# Reading a Nanobody Interface, Residue by Residue

## The two sequences and the site

The target is a heme-degrading-type protein from Selenomonadales, and the sequence shown may be only one domain of it.

Target sequence: MDNITLALAKKIADYAEATVAGEYGRKPFSVAVCDKDGFLVLFHKLDGAKLLTISLTPNKAYTAARMGVSTADFLRRLQQENLNIAYFADDKFVAMPGGVPVYNDKQQVIGAVGIGGLKEDGEVAAKVAAAVVHL

The binder is a nanobody, a single antibody domain that reaches its target mostly through three loops, CDR1, CDR2 and CDR3.

Starting binder sequence: QVQLQESGGGLVQAGGSLRLSCAASGRTFSILSIGWFRQAPGTEREFVAAIIWSVGVTYYADSVKGRFTISIDKAKNTVYLQMNSLKPEDTAVYYCAAKLALSSTDDYQYWGQGTQVTVSS

Structure prediction before any mutation:
Amino acid sequence: MDNITLALAKKIADYAEATVAGEYGRKPFSVAVCDKDGFLVLFHKLDGAKLLTISLTPNKAYTAARMGVSTADFLRRLQQENLNIAYFADDKFVAMPGGVPVYNDKQQVIGAVGIGGLKEDGEVAAKVAAAVVHL
Amino acid sequence: QVQLQESGGGLVQAGGSLRLSCAASGRTFSILSIGWFRQAPGTEREFVAAIIWSVGVTYYADSVKGRFTISIDKAKNTVYLQMNSLKPEDTAVYYCAAKLALSSTDDYQYWGQGTQVTVSS
């Protein structure tokens, strides 16, 4: 698979909702899935998820797809190299943990997942992305 | 820039186990994956296993599936290769290598110096 499809994005979102319900106390959150170019494929805002997540969560997925690294690693880069995120000239870029690329069987980015509204956004995003090979 | 240092090689009897370590330093936030490769004299270097730095997804060559396990300790910036049920044909110099997320090529660009693994029959 070279690019995320809507069918796969639906499975990713369902898996994220099941994972949070089963392991993180059924907390409200938002999930976004974008393709390899960062175009939004799917966004679910669970009832009770905060307004902030509407823009932030898709932007986490977008950033991870465009940069090819997690938003947590992007944050680490900005801090360690003393860079301002605005230097990247894309106002959709965010460095809040919770965005993670999705990989195929050839280590290629085929899209990204964003998780927003949880303290554990980064952990959940990584777990969901790692599970995609089994969906 | 990324620097890689292997350790944990040695001599072991067939059926035995060994754990290799690959310590990464430098710009580790730029790493897409760490791979293990091996090369015996007179052969081409072959892929053994890889792990995606950010998510921990693993990849294995068919020859080592079920016997070798790659893992990561991000707090120590270290990747491990646990090698079980070793066979004489696993004898090689083992290299770790880093593939970068923003590279213009799909190649592994940074390589360790290698560690010798010798499996006696």

Residues are numbered sequentially along each chain, not by an antibody scheme. Every structure here, and every verdict on binding, is computed rather than measured.

The site on the target has three parts. One helix offers a strongly charged face, with Asp73, Arg76, Arg77, Gln80 and Glu81. A second helix offers small, nonpolar residues, Ala126, Ala129 and Ala130, beside the strand residues Val100, Pro101 and Tyr103. Two loops complete it: Gly68 to Ser70, next to Met67, and the polar stretch from Asp105 to Gln108.

In the starting design, CDR1 lies against the charged helix, CDR2 covers the strands and the alanine-rich helix, and CDR3 reaches Met67 and Gln107. Each step below is compared with the incumbent, the best design so far.

## CDR2 and the tip of CDR3

The first step combines Y59M/L102G/Y108L. In the incumbent, binder Tyr59 hydrogen-bonds to the backbone of target Asn104 and lies against Asp105 and Gln107. Binder Leu102 rests on Met67, and binder Tyr108 hydrogen-bonds to Gln107. The triple variant is much less likely to bind, by the model, and the incumbent stays. Met59 keeps only Gln107, while Gly102 and Leu108 hold nothing lasting. A likely reason is that nonpolar or absent side chains cannot replace the lost hydrogen bonds and nonpolar contact, though the three effects cannot be separated.

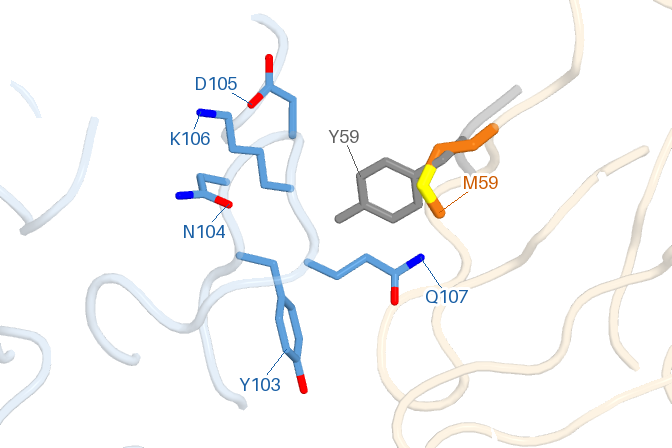
Close-up of Y59M, with the old side chain in gray, the new one in orange and target residues Tyr103, Asn104, Asp105, Lys106 and Gln107 in blue. The close-ups each come from a single predicted structure, whose polar contacts are dashed; the discussion ignores those that don't recur across predictions.

The next step is a single replacement in CDR2, V57N. Binder Val57 sits against Ala130 on the target's alanine-rich helix. The variant comes out ahead in the prediction and becomes the incumbent. Asn57 still touches Ala130 and adds a hydrogen bond from its side chain to that residue's backbone. Because nothing else changes, the gain belongs to this replacement, probably because a polar side chain can use a backbone group that valine cannot.

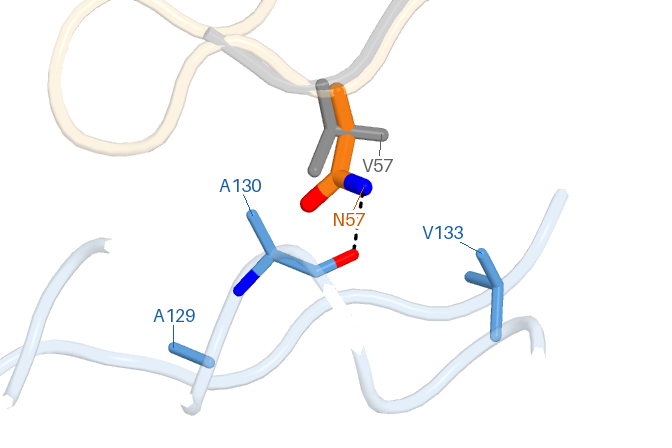
Close-up of V57N beside target residues Ala129, Ala130 and Val133.

Now A50M/S54R/L102T are made together. Binder Ala50 lightly grazes Gln107, and Ser54 has only slight contact with a ring of residues including Ser70, Asp73, Pro101, Tyr103 and Ala126. Leu102 rests on Met67. Predicted affinity falls sharply, so Asn57 remains the only change carried forward. The model does not settle on a reliable placement for this variant, so there are no new contacts to interpret and no way to say which replacement does the harm.

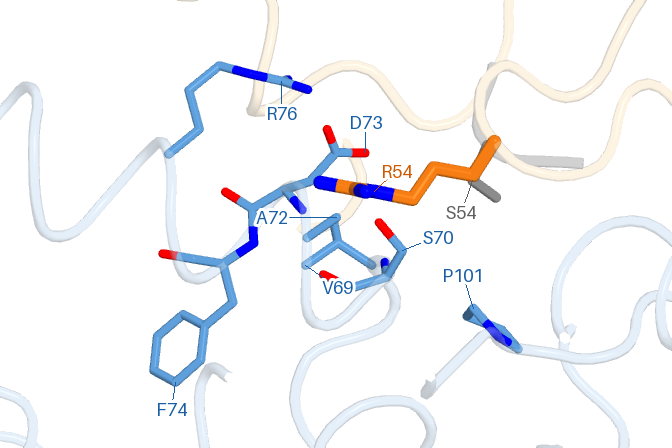
Close-up of S54R, laid onto the earlier design's pose, near target residues Val69, Ser70, Ala72, Asp73, Phe74, Arg76 and Pro101.

L32F/S54A/L102I follows. Binder Leu32, in CDR1, lies against target Tyr103; Ser54 and Leu102 have the roles just described. This variant, too, is expected to be a far weaker binder, and the incumbent is unchanged. Again the predicted pose is too uncertain to read. The replacements look modest on paper, since Phe and Ile are both nonpolar like Leu, and the contacts do not explain so large a drop.

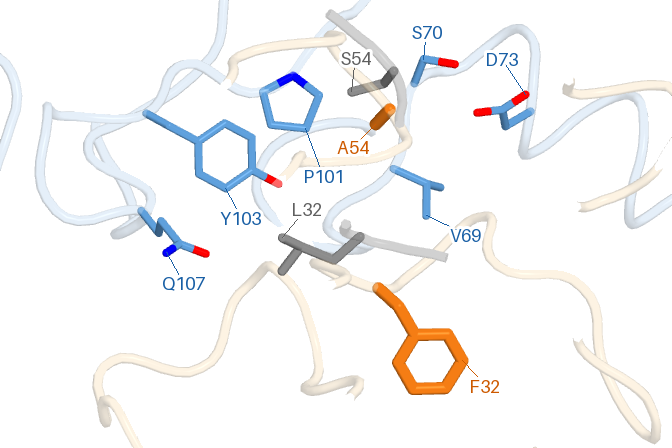
Close-up of S54A and L32F near target residues Val69, Ser70, Asp73, Pro101, Tyr103 and Gln107.

## CDR1 against the charged helix

F29R stands alone. In the incumbent, binder Phe29 lies across Asp73, Arg76, Arg77, Gln80 and Glu81, the heart of the charged helix. The replacement is predicted to impair binding severely and is not kept. Arg29 does form a salt bridge with Asp73, but it also lies against Arg76 and Arg77 and no longer reaches Gln80 or Glu81. The likely cost is the lost aromatic surface, together with a positive charge placed beside two others.

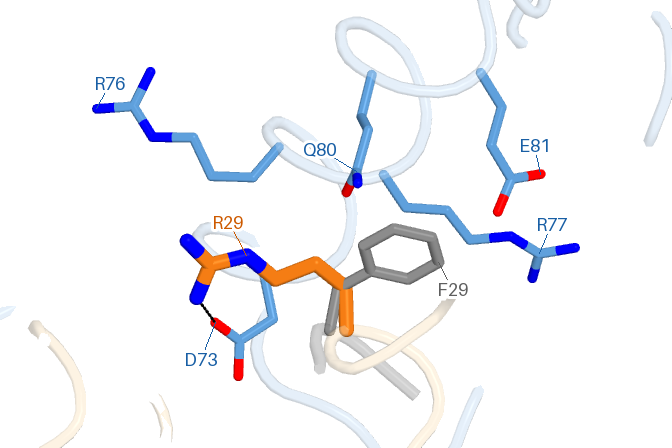
Close-up of F29R against target residues Asp73, Arg76, Arg77, Gln80 and Glu81.

The following step pairs a different side chain at the same position with two others: F29M/Y59L/L102E. Phe29 covers the charged helix, Tyr59 bonds to the backbone of Asn104, and Leu102 covers Met67. By the model, the result is much less likely to bind, and the incumbent stands. Met29 keeps Asp73, Arg77 and Gln80 but loses Arg76 and Glu81. Leu59 only brushes Asp105, and Glu102 leaves Met67 for a slight contact with Arg77. Contact shrinks at all three positions, which may account for the fall, but the blame cannot be divided.

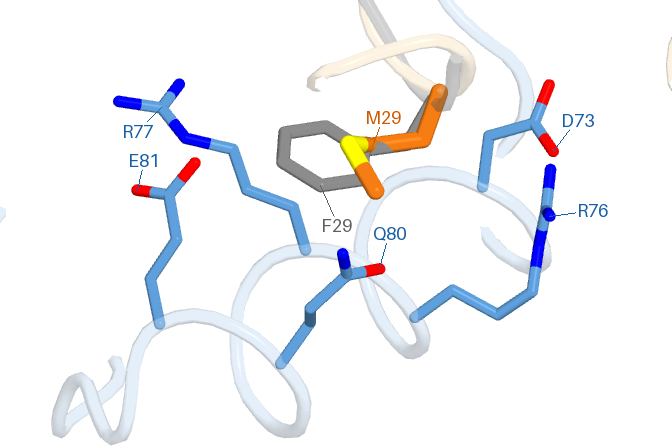
Close-up of F29M against target residues Asp73, Arg76, Arg77, Gln80 and Glu81.

F29Y/L32V/G56E comes next. Phe29 and Leu32 have the contacts already described, and Gly56, in CDR2, has no lasting contact with the target. This combination is predicted to improve binding, so all three replacements join Asn57 in the incumbent. Tyr29 keeps every contact of Phe29 and adds a hydrogen bond to Glu81. Val32 still meets Tyr103, and Glu56 touches nothing steadily. The added hydroxyl of tyrosine is a plausible source of the gain, but no variant isolates it.

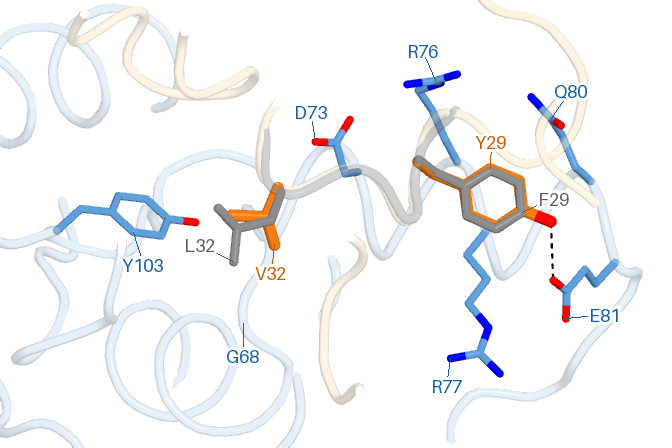
Close-up of F29Y and L32V near target residues Gly68, Asp73, Arg76, Arg77, Gln80, Glu81 and Tyr103.

## The polar edge and the Met67 pocket

Y59Q is tried by itself. Binder Tyr59 still bonds to the backbone of Asn104 and touches Asp105 and Gln107. The prediction barely separates the variant from the incumbent, which is retained. Gln59 bonds instead to the backbone of Asp105 and keeps its contact with Gln107, while Tyr108 loses its hydrogen bond to Gln107. One polar side chain seems able to stand in for another here.

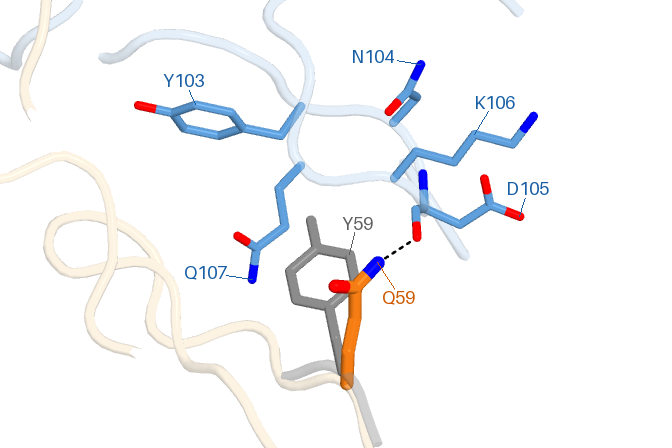
Close-up of Y59Q near target residues Tyr103, Asn104, Asp105, Lys106 and Gln107.

In G26I/N57A/L102N, binder Gly26 has no lasting contact, Asn57 bonds to the backbone of Ala130, and Leu102 covers Met67. Predicted affinity drops steeply, and none of the three is adopted. Ala57 loses both its hydrogen bond and its contact with Ala130. Asn102 bonds to the backbone of Met67 but no longer covers its side chain, and Thr28 loses a hydrogen bond to Arg76. The loss at position 57 fits the earlier gain from asparagine, although the other two replacements may contribute.

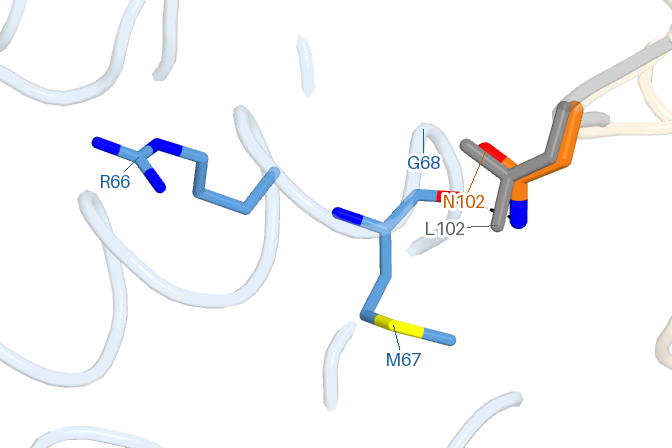
Close-up of L102N near target residues Arg66, Met67 and Gly68.

D106N alters one CDR3 residue. Binder Asp106 has only a slight contact with target Gln108. The variant ranks level with the incumbent, in the model's view, and is not carried forward. Asn106 has the same slight contact. Removing the negative charge appears to matter little where the side chain is so lightly engaged.

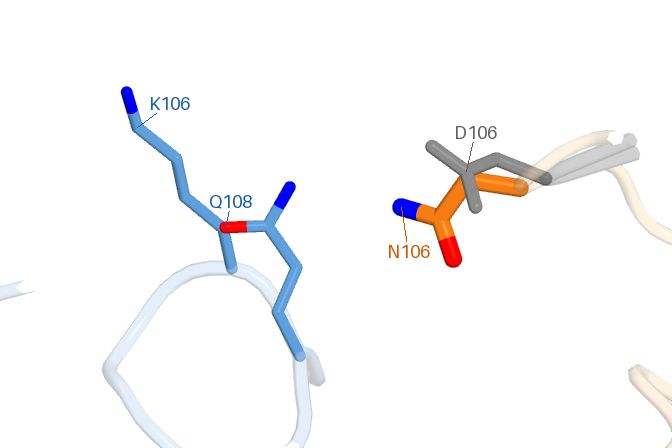
Close-up of D106N near target residues Lys106 and Gln108.

L102W isolates the position over Met67, where Leu102 makes its nonpolar contact. Predicted binding hardly moves, and leucine stays. Trp102 covers Met67, Val69 and Arg77 and bonds to the backbone of Met67, while neighboring Ala101 loses its contact with Gly68. The larger side chain gains surface without a predicted benefit; the loss at Ala101 may offset part of it.

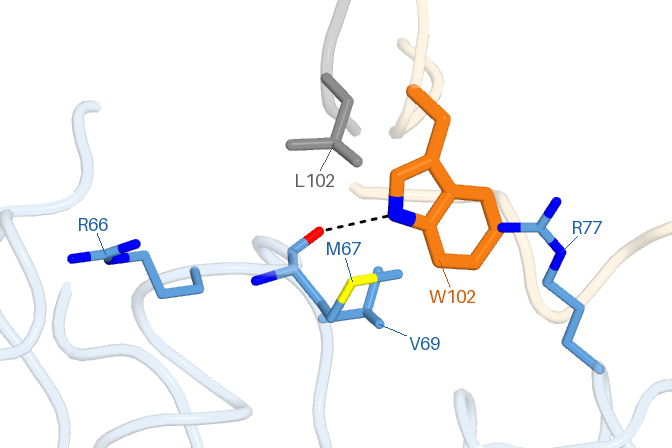
Close-up of L102W near target residues Arg66, Met67, Val69 and Arg77.

## Position 55 and the alanine-rich helix

V55T/Y59Q/D106N brings two familiar replacements together with a new one. Binder Val55, in CDR2, touches Tyr103 and Ala130; Tyr59 and Asp106 are as before. The trio is expected to be a stronger binder and becomes the incumbent. Thr55 now lies against Ala129 and Ala130, Gln59 bonds to the backbone of Asp105, and Asn106 bonds to the backbone of Lys106. Elsewhere, binder Lys99 gains a hydrogen bond to Gln107. Y59Q and D106N each made little difference alone, so the gain may come from V55T or from the combination; the extra polar contacts are consistent with either.

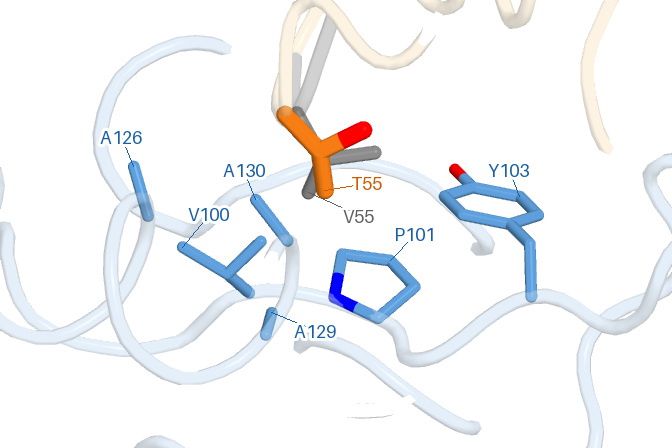
Close-up of V55T near target residues Val100, Pro101, Tyr103, Ala126, Ala129 and Ala130.

T55S then trims that new threonine, which touches Ala129 and Ala130. The variant comes out behind in the prediction, and Thr55 stays. Ser55 touches the same two alanines, so the listed contacts do not explain the difference. Serine lacks threonine's methyl group, and the lost nonpolar surface is a possible cause.

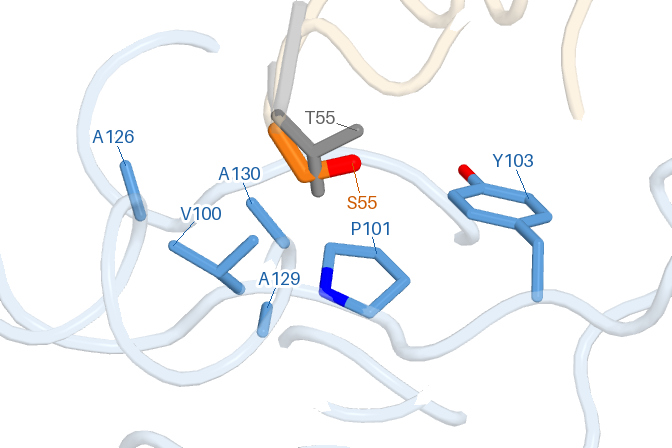
Close-up of T55S near target residues Val100, Pro101, Tyr103, Ala126, Ala129 and Ala130.

## Across the three loops

Y29S/T55D/Y108H touches every loop. Tyr29 spans the charged helix and bonds to Glu81, Thr55 meets the two alanines, and Tyr108 bonds to Gln107. The model rates this variant a much weaker binder, leaving the incumbent in place. No dependable pose emerges, so the new contacts are unknown. Serine is far smaller than tyrosine and aspartate brings a charge toward a nonpolar patch; either could hurt, but neither is isolated.

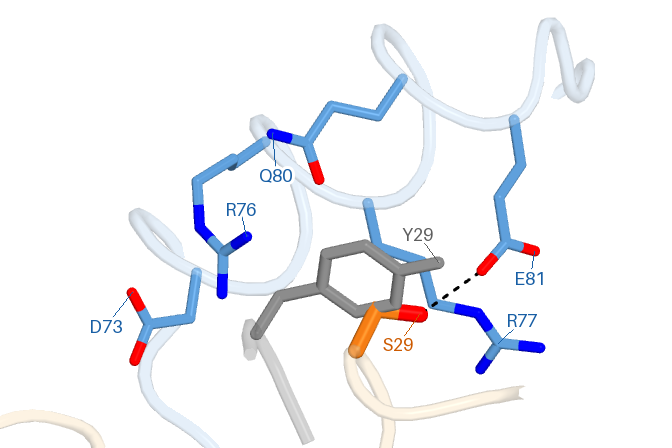
Close-up of Y29S against target residues Asp73, Arg76, Arg77, Gln80 and Glu81.

S30A/A50D/S54A works at lightly engaged positions. Binder Ser30 grazes Val69, Ala50 grazes Gln107, and Ser54 brushes Ser70, Val100, Pro101, Tyr103 and Ala126. Binding is predicted to suffer badly, and all three original residues remain. With the modelled placement unreliable, the contacts offer no explanation, but slight contact evidently does not guarantee that a position is free to change.

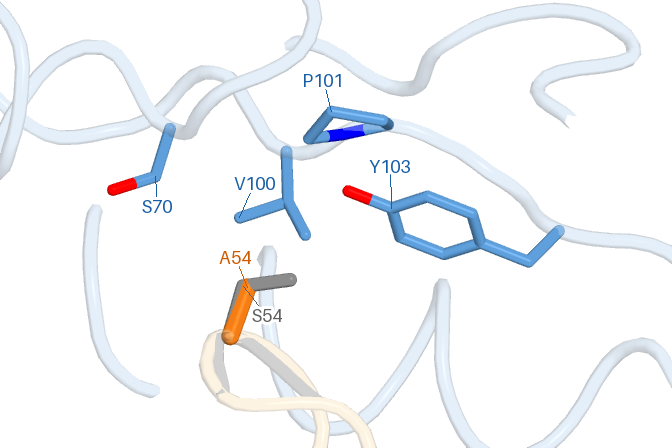
Close-up of S54A, laid onto the earlier design's pose, near target residues Ser70, Val100, Pro101 and Tyr103.

Y29W/S33K/N106Y is the next combination. Tyr29 has its broad contact with the charged helix, Ser33 hydrogen-bonds to Gln107, and Asn106 bonds to the backbone of Lys106. Predicted affinity is far lower, and the incumbent is kept. Trp29 holds most of its contacts, including the bond to Glu81, but loses Gln80. Lys33 only skims Gln107, and Tyr106 finds no lasting partner. Gln59, Lys99 and Tyr108 also lose their hydrogen bonds. The broad loss of polar contacts around Gln107 is the likeliest reason, though no single replacement can be blamed.

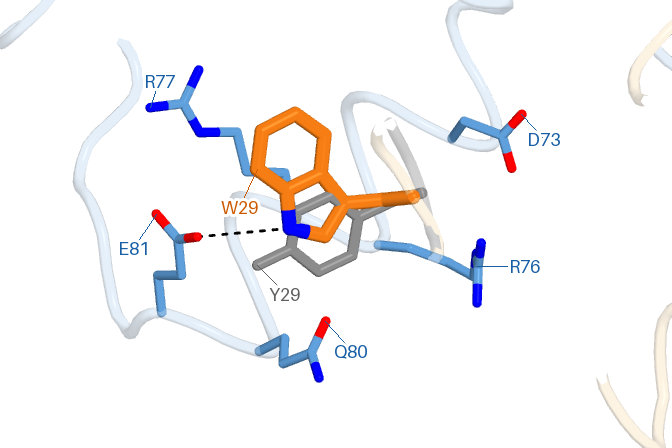
Close-up of Y29W against target residues Asp73, Arg76, Arg77, Gln80 and Glu81.

## The complete interface

The overall best is the design carrying F29Y/L32V/V55T/G56E/V57N/Y59Q/D106N, which the model expects to be a far stronger binder than the start.

Final binder sequence: QVQLQESGGGLVQAGGSLRLSCAASGRTYSIVSIGWFRQAPGTEREFVAAIIWSTENTQYADSVKGRFTISIDKAKNTVYLQMNSLKPEDTAVYYCAAKLALSSTNDYQYWGQGTQVTVSS

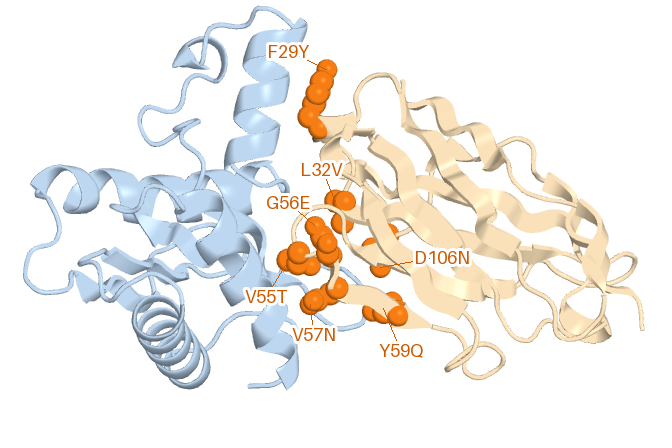
The whole final complex, with the target in pale blue, the binder in pale orange and the side chains that differ from the start as orange spheres.

## What this target wants from a binder

The predictions favor a broad aromatic side chain with a polar group at position 29, where it can cover the charged helix and bond to Glu81. Arginine alone is strongly disfavored there; methionine, serine and tryptophan appear only in losing combinations. Nearby, Arg27 pairs with Glu81 and Thr28 bonds to Arg76.

Against the alanine-rich helix, asparagine at position 57 has the clearest support, since it gains when introduced alone. Threonine is favored over serine at 55, while its advantage over valine is less certain because it arrived in company.

Along the polar edge, position 59 suits a side chain that can hydrogen-bond to the target backbone: tyrosine and glutamine rank alike alone, while methionine and leucine occur only in failing groups. Ser33, Lys99 and Tyr108 all bond to Gln107 in the best design, and variants that change Ser33 or Tyr108 fare poorly, always alongside other changes.

Over Met67, position 102 favors a sizable nonpolar side chain. Leucine serves well, and tryptophan matches it without improving on it. Glycine, threonine, isoleucine, glutamate and asparagine all sit in losing combinations, so their individual costs remain open.

The predictions advise against adding positive charge beside Arg76 and Arg77, giving up backbone hydrogen bonds for purely nonpolar side chains, and assuming that lightly touching residues such as Ala50 and Ser54 can be changed freely. These are patterns in a model's output, and only an experiment can show whether the design binds.